# Redesigning a Nanobody Against a Corynebacterium Acyltransferase

The starting design was a 123-residue nanobody modelled against a largely acidic face of an acyltransferase from Corynebacterium. All structures were computed, and each mutation's effect was judged from the predicted interface rather than measured.

Target sequence: MSHFVEVKQLKDMSALELHEVYKLRVGIFVNEQNTAYEEVDEIDALETTRHILIWNSPEKKEILGNIRVYEDEVEGKDVMRLGRVCVTEAERGTGLSKEMMQYTINWADETYPDKDLVLDARTPLVGWYEKFGFRQIAPEYPFADITLTPMMKLH

Starting nanobody: QVQLVESGGGLVQAGGSLRLSCAASESLSRYDRYGWFRQAPGPEREFVATILSNADVTYYRNSVKGRFTISRDNAKNTVYLQMNNMKPEDTAVYYCAAIRNPSIRSARLFPYWGQGTQVTVSS

In silico complex, binder last:
């Protein structure tokens, strides 16, 4: 990977790093996608939450992509939930999203070898997540102006 | 900041039925998912059922599937739990909770809680 990758808890980010992360997420999920959920929430600060951050360089002048991973529960089993999956507009079509997702899966498999991965995909992206081994585990459902599909990748 | 008030708890004999209500202080549409959780003597609240505020999408703990039904009435700002064929193992304090996230299921992640209502199932 030609970019600089970090895995951090919220409390370990500098103020400027956090500013870059929230600028990316708010720009994508609130401004571009117009998703009407609580973008900055308590999950960001949980002890189990890890932010996978893709920077342009070790100097961290520009964030390029972001995923957050945290503990959740599905039908009584502990799982790792992925959310806030995004890259900058300039990095779309470059392969960065694929590299970031593969890094995240590898990291999660090494760190939590006994936990499956889950996410609720925007339904048009189901085919993309399937390429990484996620499969649909429950019916799609509406949320705001989009449809979400619950998916799981077995460890 | 929603206030959630549970009611309808009490004593019921095994095999009986009970209906819980959770009155919300504001429109149910202000939150994305509502849930019922329960705590028997012990450290943790366990998931019972959840429902989306804007769709009839429900999830149940395996041990209550077919016996319990979560529902909502948005006009009354109320979420319900119909509990049928109750068993002594259903004895617990039942809590209503809400979250602004459509994907989350775990009790540890819900930020808004009611005070709880006691349900006791006698043999």
């Amino acid at each position: 990977m030609s970019h600089f990758v970090e895995v951090k808890q919220l409390k370990d980010m500098s103020a400027l790093e956090l500013h870059e992360v929230y600028k990316l997420r708010v720009g994508i999920f609130v401004n571009e996608q117009n998703t009407a959920y609580e973008e900055v929430d308590e999950i960001d600060a949980l002890e189990t939450t890890r932010h996978i951050l893709i920077w342009n360089s070790p100097e961290k002048k520009e964030i390029l992509g972001n995923i957050r991973v945290y503990e959740d529960e599905v039908e009584g089993k502990d799982v790792m939930r992925l959310g806030r999956v995004c890259v900058t507009e300039a990095e779309r079509g470059t392969g960065l999203s694929k590299e970031m997702m593969q890094y995240t899966i590898n990291w999660a498999d090494e760190t939590y070898p006994d936990k499956d991965l889950v996410l609720d995909a925007r339904t048009p992206l189901v085919g993309w997540y399937e390429k990484f081994g996620f499969r649909q585990i429950a019916p799609e459902y509406p949320f705001a102006d989009i449809t979400l599909t619950p998916m799981m990748k077995l460890h | 900041q929603v206030q959630l008030v549970e009611s309808g708890g009490g004593l019921v004999q095994a095999g009986g039925s009970l209906r819980l209500s959770c009155a919300a202080s504001e429109s149910l549409s202000r939150y994305d998912r509502y849930g019922w959780f329960r705590q028997a003597p012990g450290p943790e609240r366990e998931f019972v059922a959840t429902i989306l505020s804007n769709a009839d999408v429900t999830y149940y703990r395996n041990s209550v599937k077919g016996r319990f039904t979560i529902s909502r009435d948005n006009a009354k700002n109320t979420v319900y739990l119909q509990m049928n064929n109750m068993k002594p193992e259903d004895t617990a304090v039942y809590y209503c909770a809400a979250i602004r996230n459509p994907s989350i299921r775990s009790a540890r992640l819900f930020p808004y809680w009611g005070q709880g209502t006691q349900v006791t199932v006698s043999s």

Residues are numbered sequentially along each chain, not by an antibody scheme. The nanobody's third binding loop, CDR3, made most of the contacts. Its Arg100 formed a salt bridge with target Glu38, while Pro102 rested on target Phe143 and Leu148 and made a backbone hydrogen bond to Tyr141. Binder Ser103 hydrogen-bonded to target Arg81 and Asp120, Ile104 lay against target Ile43 and Tyr70, and Arg105 sat near target Arg81. Binder Ser106 and Leu109 together covered the target strand bearing Tyr70, Asp72 and Glu73. From CDR1, Asp32 touched target Phe143, and from CDR2, Leu52 and Val57 met target Tyr141.

Each trial mutated the best design so far, called the incumbent.

## Trial 1: A55W/P102F

For the A55W/P102F variant, predicted affinity declined sharply. In CDR2, Ala55 had only grazed target Pro142, whereas Pro102 in CDR3 had fitted against target Tyr141, Phe143 and Leu148. The variant could not be placed reliably. Either large ring may have crowded this patch, but their effects could not be separated.

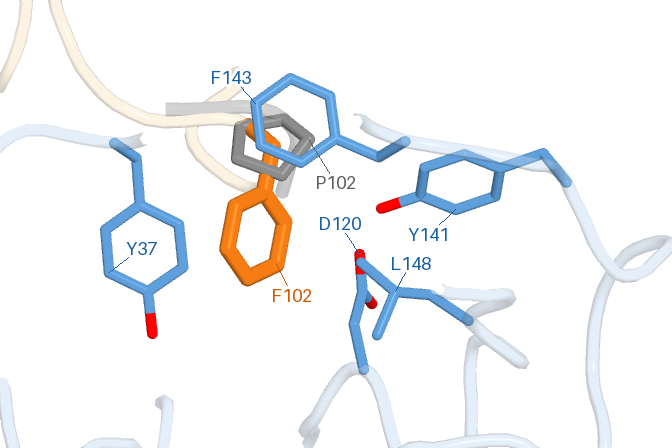
P102F beside target Tyr141, Phe143 and Leu148, with the old side chain gray, the new one orange and target residues blue. In every panel, a dashed line is a polar contact in that particular model; the text counts only contacts that most of the models share.

## Trial 2: I104A

With I104A, predicted binding went up, and the variant became the incumbent. Ala104 gave up isoleucine's contacts with target Ile43 and Tyr70 and merely brushed Asp72. Elsewhere in CDR3, Leu109 reached target Ile43 and Arg105 gained a backbone hydrogen bond to target Asp72, although Ser103 lost its bond to target Asp120. The smaller side chain probably let the loop settle more favorably.

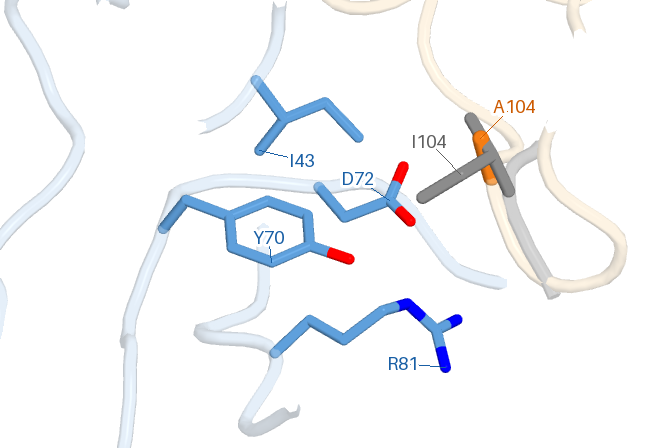
I104A among target Ile43, Tyr70, Asp72 and Arg81.

## Trial 3: R100I/L109Y

Against R100I/L109Y, the incumbent was predicted to be much the better binder. In CDR3, Arg100 had paired with target Glu38, and Leu109 had nestled against target Ile43, Tyr70 and Asp72. One mutation removed a charge and the other added a bulky ring. No dependable binding mode emerged, and either could have been responsible.

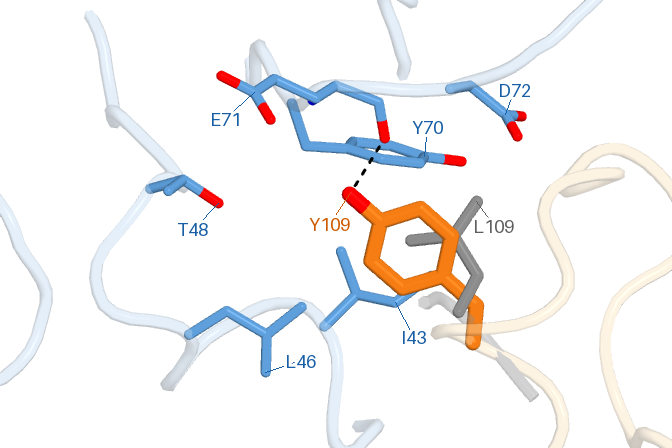
L109Y near target Ile43, Leu46, Tyr70 and Asp72.

## Trial 4: I99F

Modelled binding after I99F deteriorated greatly, leaving the nanobody's placement uncertain. Binder Ile99 had made no consistent contact with the target, so lost contacts did not explain the result. This residue near the base of CDR3 may have supported the loop's shape in a way that phenylalanine could not.

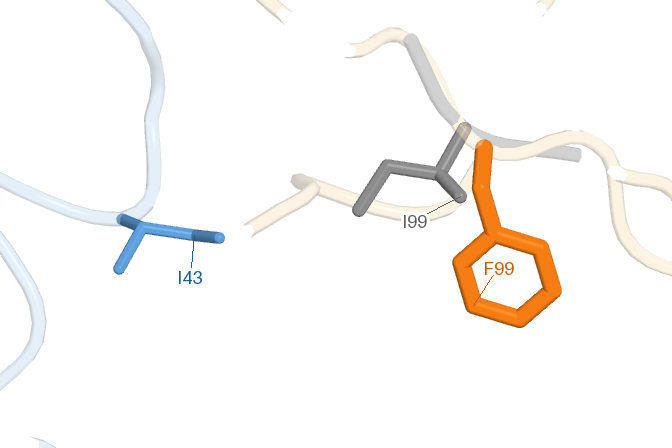
I99F near target Ile43, with the variant overlaid on the earlier design's pose.

## Trial 5: D32V

Following D32V, the nanobody was expected to bind about as tightly as the incumbent, which was retained. Valine in CDR1 leaned on target Phe143 as aspartate had, suggesting that this contact needed no charge. Binder Ser103 and Arg105 gained polar contacts with target Asp120, while Leu109 lost touch with target Ile43.

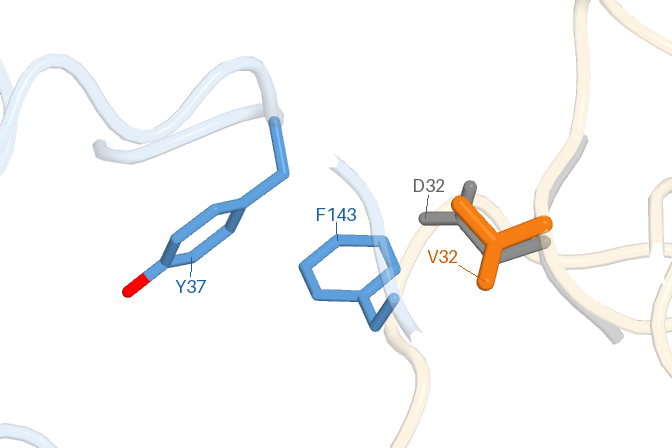
D32V beside target Tyr37 and Phe143.

## Trial 6: R108K

For the R108K variant, computed affinity held steady, and the mutation was not kept. Arg108 in CDR3 had formed salt bridges with target Glu71 and Asp78. Lysine, with its more compact charged group, kept only the bridge to Glu71, so the link to Asp78 appeared dispensable.

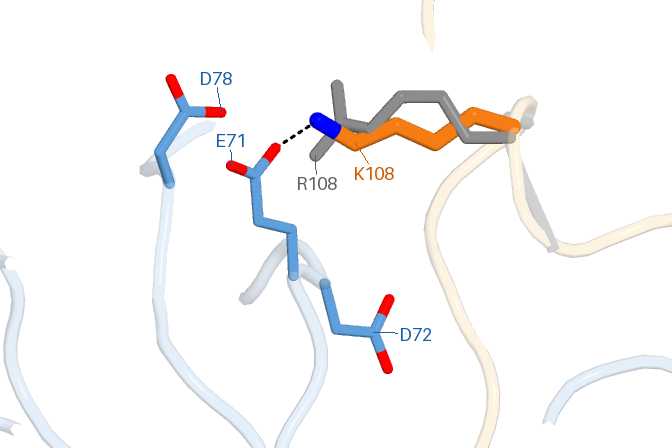
R108K with target Glu71, Asp72 and Asp78.

## Trial 7: R100Y

With R100Y, predicted binding went down. The tyrosine in CDR3 still lay against target Glu38 but could not reproduce arginine's salt bridge. A large neutral ring that supplied no replacement polar contact was probably a poor partner for this acidic loop residue.

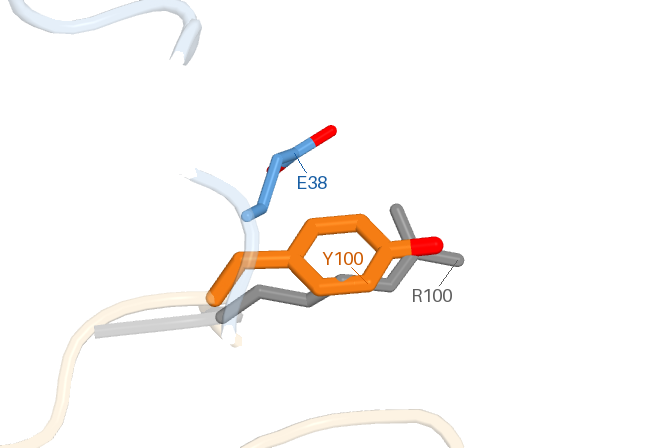
R100Y beside target Glu38.

## Trial 8: S103G

Compared with S103G, the incumbent remained the better predicted binder. Binder Ser103 had pressed against target Arg81 and Asp120, with a backbone hydrogen bond to Arg81. Glycine only skimmed these residues, and a new salt bridge from binder Arg105 to target Asp120 did not compensate. Removing the side chain may have both reduced packing and loosened CDR3.

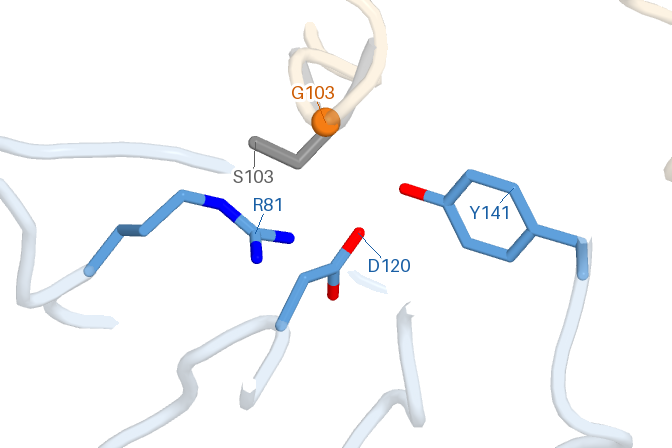
S103G near target Arg81, Asp120 and Tyr141.

## Trial 9: Y59W

Modelled binding after Y59W remained comparable, and the incumbent stood. Tyr59 in CDR2 had made only glancing contact with target Ala138, Tyr141 and Pro150, and the larger tryptophan found no lasting partner. A new hydrogen bond from binder Asn62 to target Glu75 and a salt bridge from binder Arg105 to target Asp120 brought no net benefit.

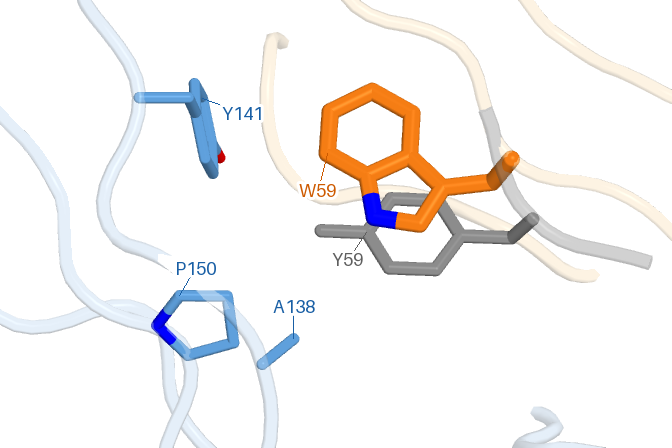
Y59W near target Ala138, Tyr141 and Pro150.

## Trial 10: Y59D/R100H

Following Y59D/R100H, the nanobody was predicted to bind more tightly, and both mutations were carried forward. The local contacts did not explain this: binder Asp59 sat near the like-charged target Glu75, and His100 stayed against target Glu38 without the salt bridge. However, the nanobody's framework now engaged Glu75, through packing by Phe47 and Lys65 and a backbone-to-backbone hydrogen bond from Asn62. This broader footprint may have supplied the gain, though neither mutation could be credited alone.

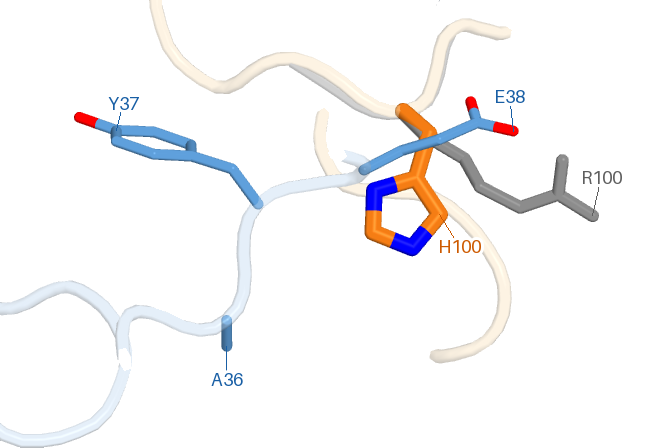
R100H beside target Ala36, Tyr37 and Glu38.

## Trial 11: R105S/S106P

For the R105S/S106P variant, predicted affinity fell steeply, and no trustworthy complex was obtained. Both original CDR3 residues had made backbone hydrogen bonds to target Asp72 and rested on Glu73. Proline lacks an amide hydrogen and restricts the backbone, so it may have disrupted this arrangement, although its effect was not isolated.

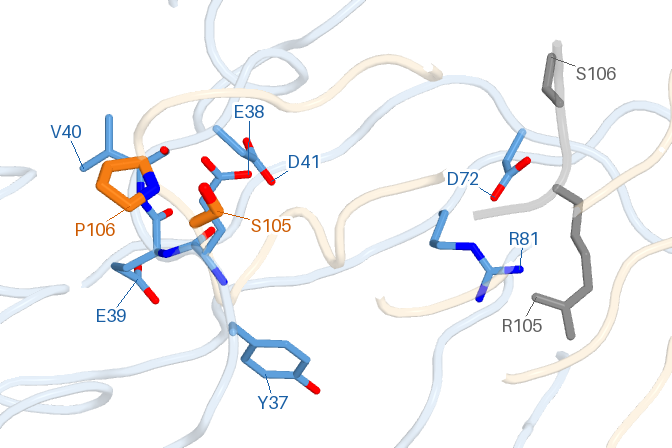
R105S/S106P overlaid on the earlier design's pose, with target residues including Glu38, Asp41, Asp72 and Arg81.

## Trial 12: R105Q

When R105Q was introduced, the incumbent was outperformed in predicted binding and replaced. Binder Gln105 preserved the backbone bond to target Asp72 and the contact with Glu73, and added a hydrogen bond to the backbone of Glu75. The mutation also removed a positive charge from beside target Arg81. These changes plausibly outweighed binder Ser103's loss of hydrogen bonding to target Arg81 and to Asp120, an intermittent partner.

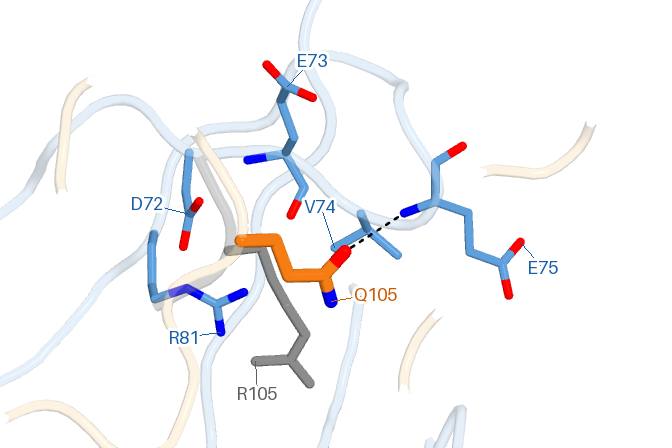
R105Q among target Asp72, Glu73, Glu75 and Arg81.

## Trial 13: S103R/S106Q

Computed binding after S103R/S106Q deteriorated severely. Binder Arg103 gained a salt bridge with target Asp120, but lay against Arg81 and close to Arg84, both positive target residues. Binder Gln106 kept serine's contacts, while Gln105 lost its bond to target Glu75. Repulsion or crowding around the new arginine seemed the likelier cause, but the paired change left this unproven.

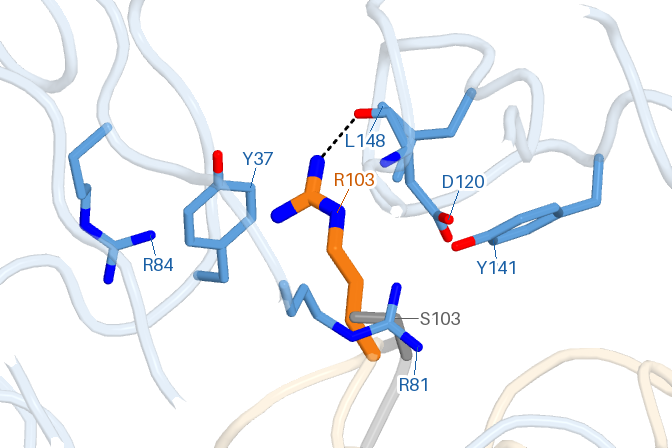
S103R among target Arg81, Arg84, Asp120 and Tyr141.

## Trial 14: L109F

Following L109F, the nanobody was expected to bind less tightly. Phenylalanine kept leucine's contacts with target Ile43, Tyr70 and Asp72 and also reached Leu46, while the framework and CDR2 gained contacts. However, binder Asp32, His100 and Gln105 lost their packing against target Phe143, Glu38 and Glu73, respectively. The larger ring may have shifted the nanobody, trading local contact for a poorer overall fit.

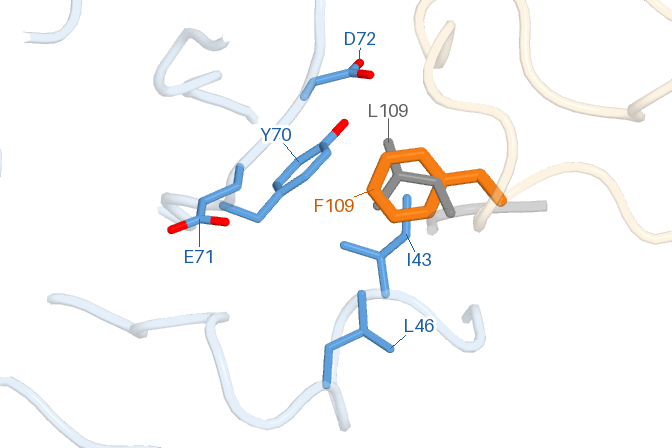
L109F beside target Ile43, Leu46, Tyr70 and Asp72.

## Trial 15: R108Y/L109F

For the R108Y/L109F variant, predicted affinity dropped drastically, and the binding mode was unresolved. L109F alone had cost less, which implicated R108Y, at least in this combination. Unlike the lysine tried earlier at this CDR3 position, tyrosine could not maintain a salt bridge with target Glu71.

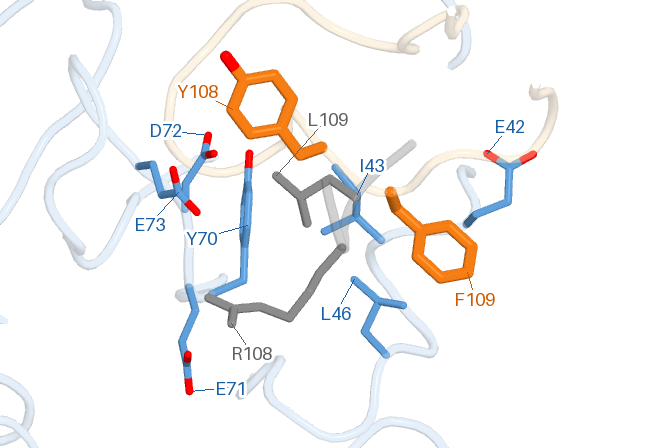
R108Y/L109F overlaid on the earlier design's pose, near target Ile43, Tyr70, Glu71 and Asp72.

## Trial 16: N101Q/A104Q

With N101Q/A104Q, modelled binding went down. Both CDR3 positions had previously touched the target only lightly. Gln101 now hydrogen-bonded to target Asp41 and the backbone of Glu38, while Gln104 met target Ile43 and bonded to Tyr70. Neighboring binder residues also gained contacts, so the contacts did not explain the decline. Ordering and desolvating the longer polar side chains may have cost more than their bonds returned.

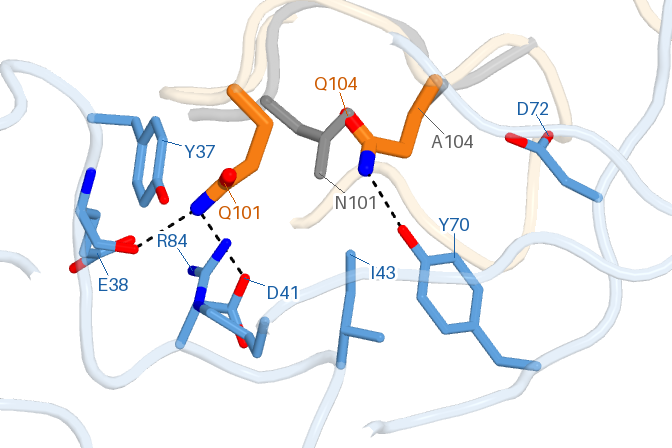
N101Q/A104Q among target Glu38, Asp41, Ile43 and Tyr70.

## The final design

The best design came from trial 12 and carried Y59D/R100H/I104A/R105Q. It was predicted to bind far better than the starting nanobody, and its interface was modelled with confidence.

Final sequence: QVQLVESGGGLVQAGGSLRLSCAASESLSRYDRYGWFRQAPGPEREFVATILSNADVTDYRNSVKGRFTISRDNAKNTVYLQMNNMKPEDTAVYYCAAIHNPSAQSARLFPYWGQGTQVTVSS

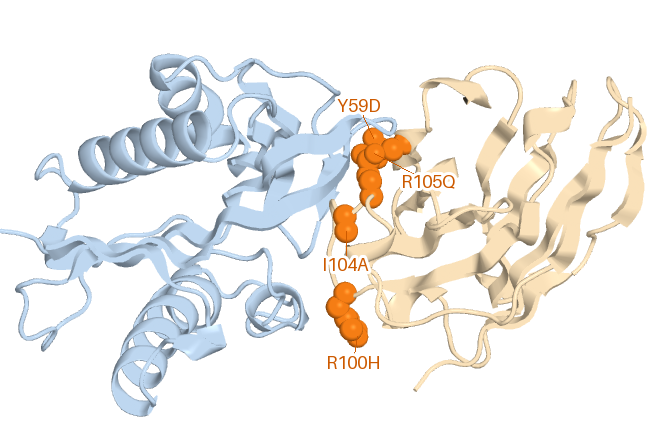
The final complex, with the target pale blue, the nanobody pale orange and side chains that differ from the start as orange spheres.

## What this target wants from a binder

The predictions favored a CDR3 lying along the target strand from Tyr70 to Glu73. Binder positions 105 and 106 held target Asp72 through backbone hydrogen bonds, with neutral glutamine preferred to arginine at 105. Position 108 was best left positive to meet target Glu71, and leucine at 109 suited target Ile43 and Tyr70 better than phenylalanine.

In the middle of the loop, the favored residues were compact: proline at 102 against target Phe143 and Leu148, serine rather than glycine at 103, and alanine at 104. Around this core, binder His100 hydrogen-bonded to target Glu38 in the final model, Leu52 and Val57 covered target Tyr141, and position 32 accepted aspartate or valine against target Phe143. Framework Phe47, Asn62 and Lys65 gathered around target Glu75, an arrangement that arrived with Asp59 and His100 as a pair.

The predictions argued against phenylalanine at binder position 99 and tyrosine at 100. Paired mutations also cast doubt, less conclusively, on large rings at 55, 102 and 108, arginine at 103 and proline at 106. Although this face was largely acidic, its Arg81 and Arg84 appeared to discourage nearby positive charge, and extra contacts from larger side chains were no guarantee of better predicted binding.